Mutating an antibody Fv against the ribonuclease P protein

The starting design is an antibody Fv modelled against the protein component of ribonuclease P from Gammaproteobacteria. Every structure and binding effect described here is inferred by computation, not observed in an experiment.

Target: MPCAYTRQKRLTKTGEFNRVFLARNRIQDRLFSLVYAISDQERARLGLAIAKKNLRRAVDRNRVKRLTRESFRQSWGDLPALDIVVLAKKEVRLASNKQIFQSLESFWQKLMGK

Starting design: VH: QVQLQESGPGLVKPSETLSLTCTVSGFSYRYVFIHWVRQAPGKGLEWLGVINAGGYKSYNTPFTSRLTISVDTSKNQFSLKLSSVTAADTAVYYCARLFSARDHHWGQGTLVTVSS VL: EIVLTQSPDFQSVTPKEKVTITCRASQSVSRFLHWYQQKPDQSPKLLIKHASTLQSGIPSRFSGSGSGTDFTLTINSLEAEDAATYYCQQTYSEPLTFGQGTKLEIK

Numbering runs sequentially along each chain. Heavy Phe33 and Tyr56 share a hydrophobic patch around the target's strand residues Ile38 and Leu82, and heavy Tyr31 makes a backbone hydrogen bond with target Ala81. Heavy CDR-H3 and light His50 meet the acidic target loop carrying Asp40 and Glu42, while light Phe32 and Tyr92 rest against a target helix at Arg19. Each round mutates the parent, meaning the best design so far.

1. Heavy Y56I, in CDR-H2, sends computed binding sharply up and gives a new parent. Tyrosine hydrogen-bonds to target Asn25 and spreads over Tyr36, Ile38 and Leu82; isoleucine keeps only Leu82. Elsewhere, light Thr91 gains a backbone hydrogen bond to target Arg19, and light Phe32 reaches target Glu16. A compact aliphatic side chain may suit the patch and let the Fv settle against the helix.

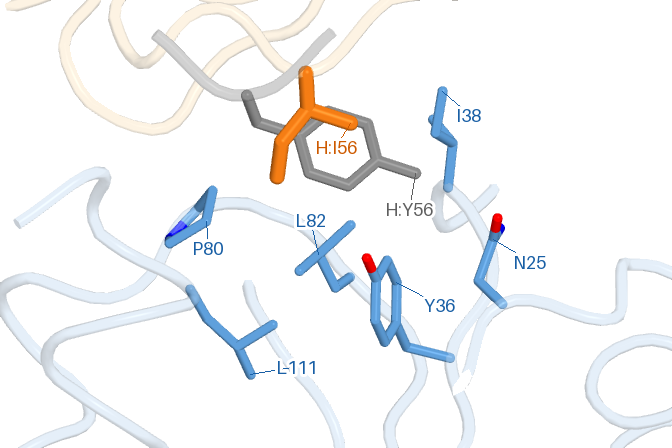
Heavy Y56I, with the old side chain gray, the new one orange and target residues, including Asn25, Tyr36, Ile38 and Leu82, blue. These views use one predicted model apiece and draw its polar contacts as dashes; the text follows the consensus of the predictions, so the two can differ.

2. Heavy D103S in CDR-H3 with light T91Y in CDR-L3 is predicted to bind far worse. The serine adds a hydrogen bond to target Glu42, and the tyrosine leans on target Asp40. However, light Phe32 loses Asp40, light His50 loses its hydrogen bond there, and heavy Ile56 leaves target Leu82. The larger ring may crowd its neighbours.

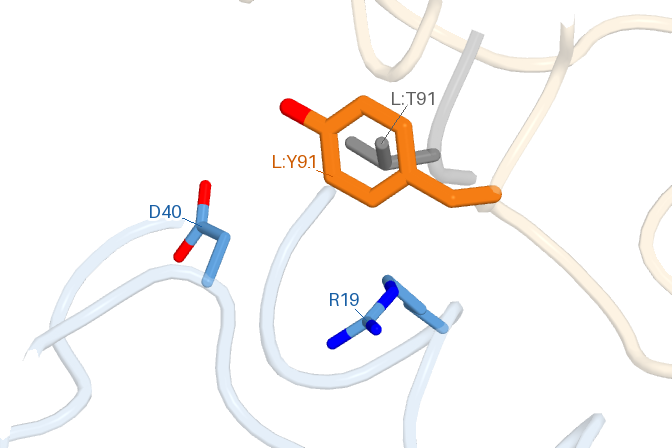
Light T91Y beside target Arg19 and Asp40.

3. The calculation disfavors the pairing of heavy Y31K with F99T, in CDR-H1 and CDR-H3.

Correction of the contact picture is modest: lysine keeps the backbone bond to target Ala81 and adds a hydrogen bond to the Gly77 backbone, but gives up Pro80 and brings positive charge near Arg43. Threonine retains target Asp40 and adds Ser39 and a backbone bond to Glu42. Charge repulsion is a plausible cost, though neither mutation is isolated.

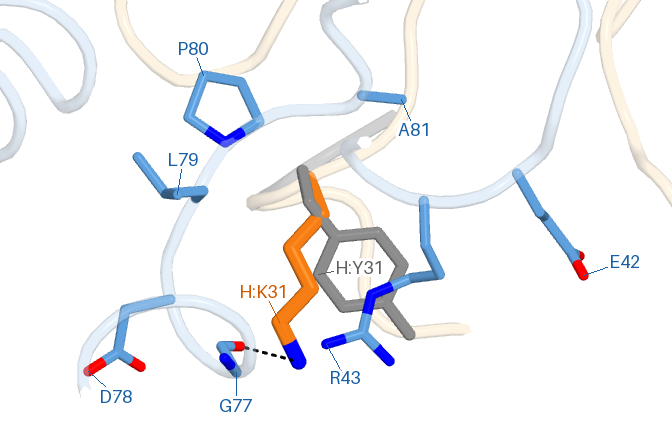
Heavy Y31K among target Arg43, Gly77, Pro80 and Ala81.

4. With light K49H in the framework and light H50N in CDR-L2, computed binding drops steeply. Position 49 only grazes the target either way. Asparagine preserves the hydrogen bond to target Asp40 but lacks the histidine ring's packing. Heavy Ile56 also loses target Leu82, and light Phe32 loses target Glu16, suggesting that the Fv shifts.

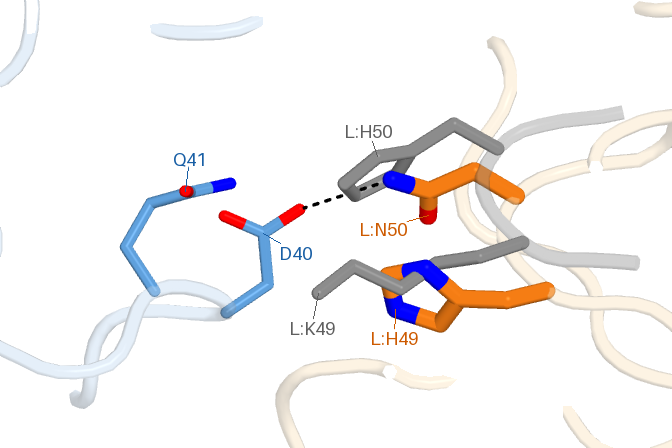
Light H50N and K49H near target Asp40 and Gln41.

5. Heavy D103S together with light S30D, in CDR-L1, is predicted to bind better, and both mutations pass into the parent. Heavy position 103 has no consistent target contact before or after, and light position 30 merely brushes target Gly15. The contacts do not explain the gain or show which mutation supplies it.

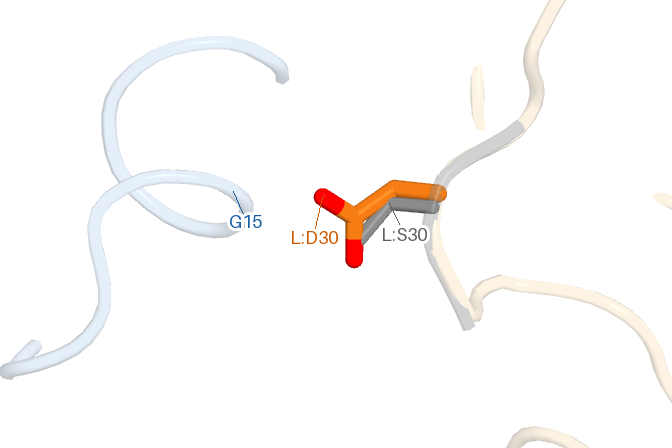
Light S30D next to target Gly15.

6. Heavy A101G in CDR-H3 plus light T91Y is disfavored by the calculation. Glycine, like alanine, hardly meets the target, and tyrosine retains threonine's contacts with target Arg19 and Asp40. The losses lie elsewhere: target Glu42 gives up a salt bridge to heavy Arg97 and a hydrogen bond to heavy Ser100, bonding instead to heavy Ser103. Heavy Ile56 slips off target Leu82.

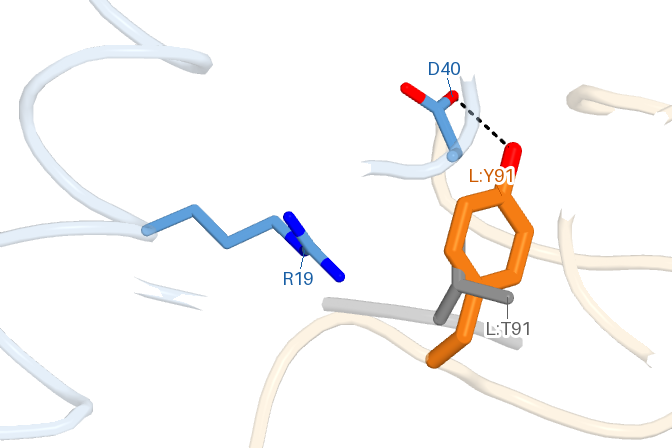
Light T91Y with target Arg19 and Asp40.

7. Light T91Y alone takes computed binding far down. Tyrosine still lies against target Asp40, but threonine's hydrogen bond to it disappears, as do light His50's bond and light Phe32's contact there. Heavy Ile56 again loses target Leu82. This round isolates the tyrosine as harmful, probably because its bulk disturbs the fit around Asp40.

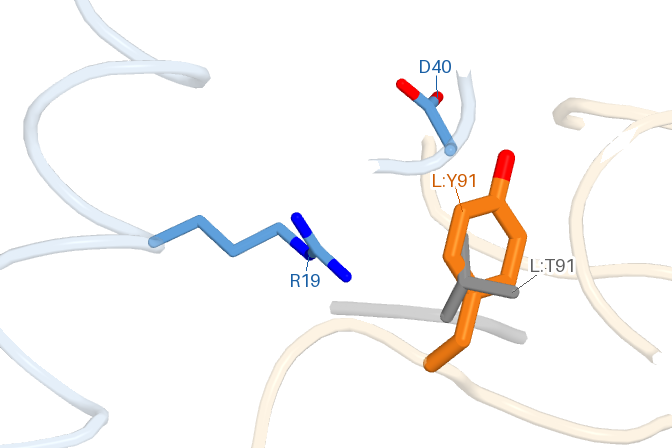
Target Arg19 and Asp40 around light T91Y.

8. Heavy F33I in CDR-H1 and heavy F99N leave computed binding about level, so the parent stays. Isoleucine keeps target Ile38 and Ala81 while trading Pro80 and Leu82 for Ser39 and Glu42. Asparagine replaces ring packing with hydrogen bonds to the target backbone at Ser39 and Glu42. Heavy Tyr31 also changes partners, and the new polar contacts may offset the lost packing.

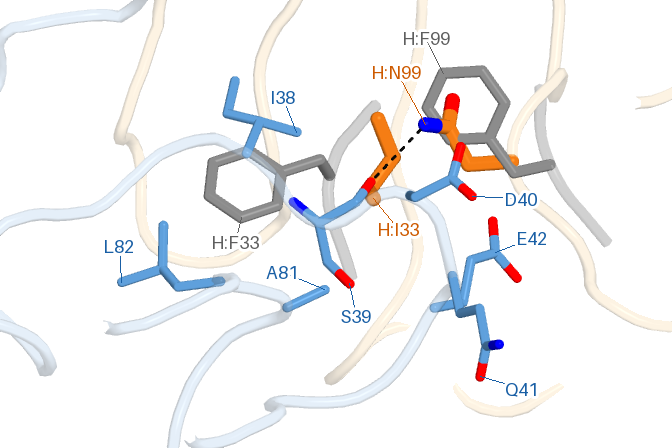
Heavy F33I and F99N with target Ile38, Ser39, Glu42, Ala81 and Leu82.

9. Heavy F99P is strongly disfavored by the calculation. Phenylalanine lies along target Ser39 and Asp40, whereas proline scarcely reaches Asp40. Heavy Ile56 loses target Leu82, and light Arg31 comes near the like charge of target Lys13. Proline offers less surface and no backbone NH, and it may distort CDR-H3.

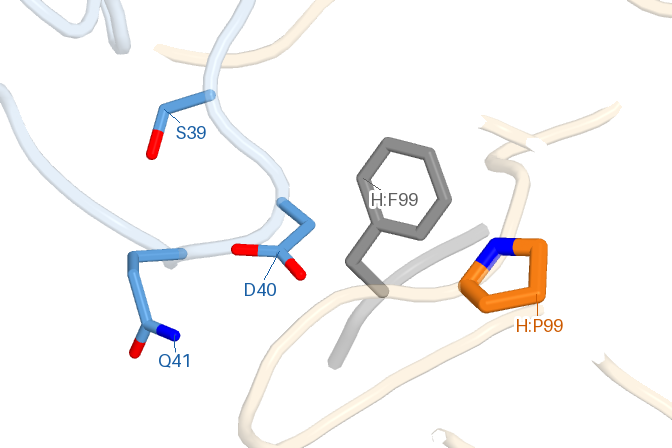
Heavy F99P beside target Ser39, Asp40 and Gln41.

10. After heavy Y31D and F33V, computed binding goes down. Aspartate loses target Pro80 and the Ala81 backbone bond, and sits near the negative Glu42. Valine holds target Ile38 but falls short of Pro80, Ala81 and Leu82. Repulsion and thinner hydrophobic cover could both contribute.

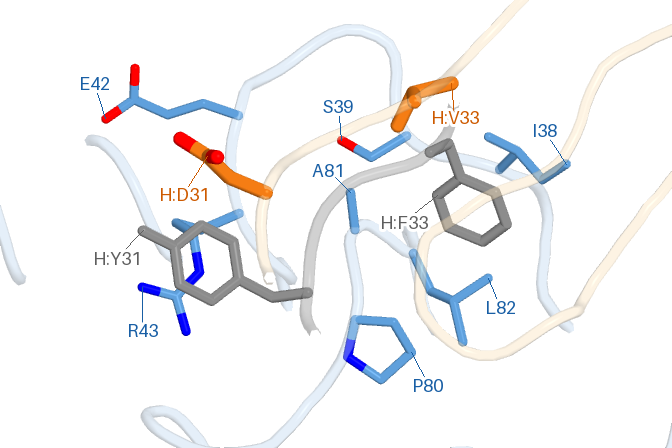
Heavy Y31D and F33V among target Ile38, Glu42, Arg43, Pro80 and Leu82.

11. Heavy F33W with the reversion heavy I56Y is predicted to bind much worse. Tryptophan keeps phenylalanine's contacts and adds a hydrogen bond to the backbone of target Ala81. The restored tyrosine meets target Tyr36 in place of Ile38 and Leu82. Round 1 makes the reversion a likely cause, although tryptophan may add crowding.

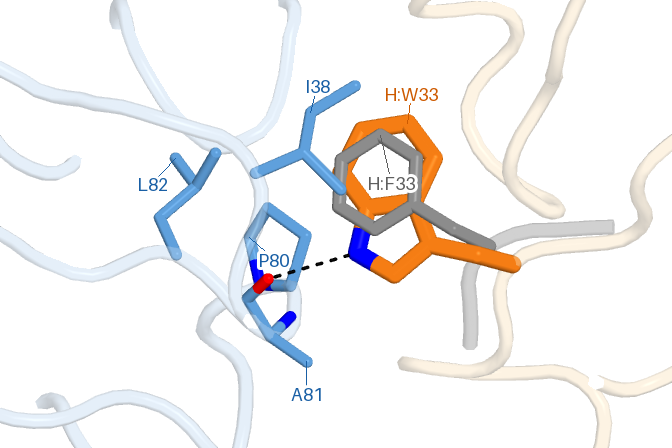
Heavy F33W against target Ile38, Pro80, Ala81 and Leu82.

12. Light F32S in CDR-L1, combined with light T91E, lowers computed binding greatly. The complex cannot be placed reliably, so its new contacts are unknown. In the parent, the phenylalanine spans target Gly15, Glu16, Arg19 and Asp40, and the threonine hydrogen-bonds to Asp40. Removing the ring and bringing an acid toward Asp40 could each be costly.

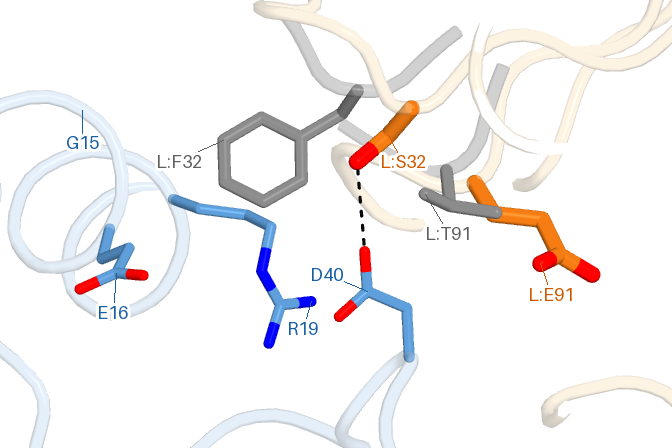
Light F32S and T91E with target Gly15, Glu16, Arg19 and Asp40.

13. Heavy R30K, in CDR-H1, makes little difference to computed binding and is not kept. Arginine only skims target Pro80, while lysine forms a salt bridge with target Asp78. Such a charge pair may gain little over what water already offers.

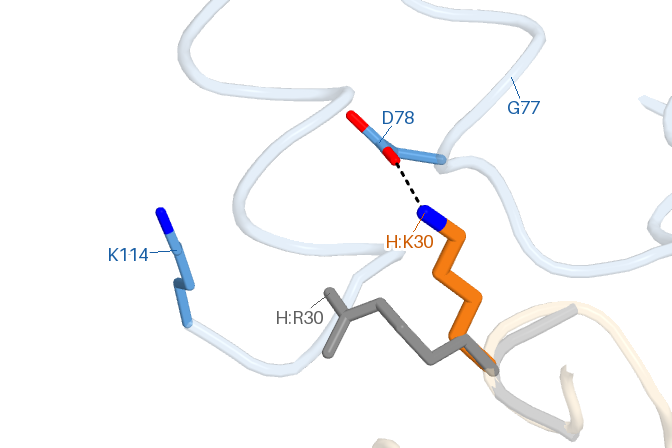
Heavy R30K near target Gly77, Asp78 and Lys114.

14. Heavy A101G alone is predicted to bind about as well as the parent, which stands. Both residues make only glancing contact with target Glu42. Heavy Ser100 loses its hydrogen bond to Glu42, suggesting that this bond is dispensable.

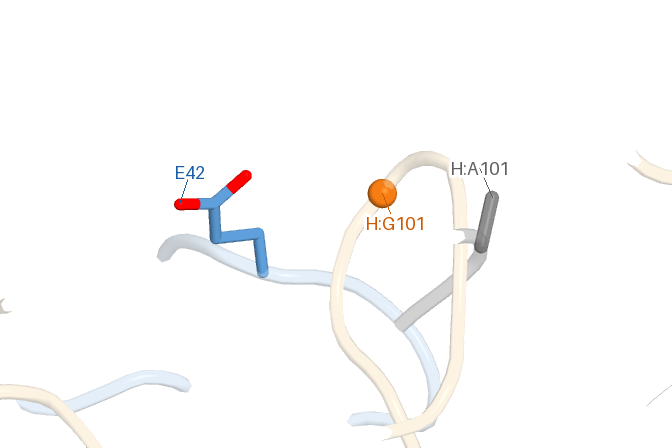
Heavy A101G beside target Glu42, with the old binder laid onto the new pose.

15. For heavy F99K with light S93G in CDR-L3, computed binding falls sharply. Lysine leaves target Ser39 and Asp40 to form a salt bridge with Glu42, but heavy Arg97 loses its own bridge there. Heavy Ile56 moves from target Leu82 to Leu111. Light position 93 stays at the fringe of target Leu22, so lysine is the likelier cause, though glycine could loosen its loop.

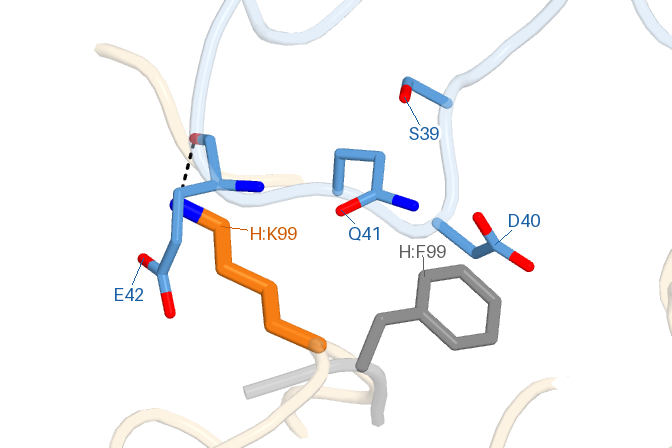
Heavy F99K along target Ser39, Asp40, Gln41 and Glu42.

The best design comes from round 5 and carries heavy Y56I, heavy D103S and light S30D. It is predicted to bind far better than the start, with a confidently modelled interface.

Final design: VH: QVQLQESGPGLVKPSETLSLTCTVSGFSYRYVFIHWVRQAPGKGLEWLGVINAGGIKSYNTPFTSRLTISVDTSKNQFSLKLSSVTAADTAVYYCARLFSARSHHWGQGTLVTVSS VL: EIVLTQSPDFQSVTPKEKVTITCRASQSVDRFLHWYQQKPDQSPKLLIKHASTLQSGIPSRFSGSGSGTDFTLTINSLEAEDAATYYCQQTYSEPLTFGQGTKLEIK

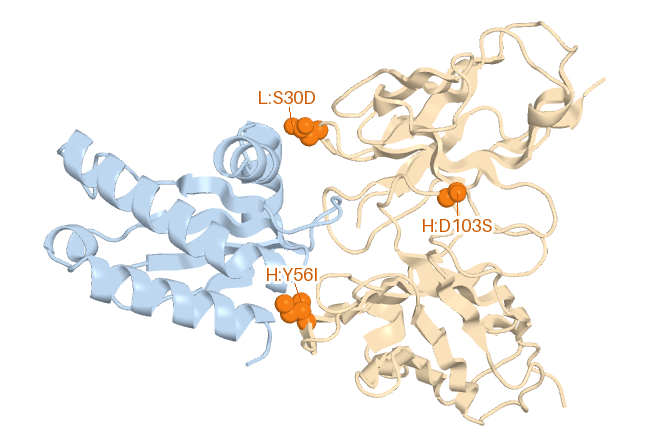
The final complex, with the target pale blue, the binder pale orange and side chains that differ from the start as orange spheres.

Against this target, the predictions favor well-sized hydrophobic cover of Ile38 and Leu82: isoleucine rather than tyrosine at heavy 56, beside heavy Phe33, with heavy Tyr31 over target Arg43 and Pro80. Many disfavored designs lose the contact between heavy Ile56 and target Leu82, even when mutated elsewhere. Target Asp40 is best served by hydrogen bonds from light His50 and a small light Thr91, flanked by light Phe32 and heavy Phe99. Heavy Arg97 pairs with target Glu42, and the rings of light Phe32 and Tyr92 cover target Arg19. Heavy Ile33 with Asn99 is a tolerated alternative.

The predictions argue most directly against tyrosine at light 91 and proline at heavy 99. Paired mutations also caution against charge at heavy 31, heavy 99 or light 91, and against removing the rings at light 32 and 50. A new hydrogen bond or salt bridge does not by itself raise computed binding.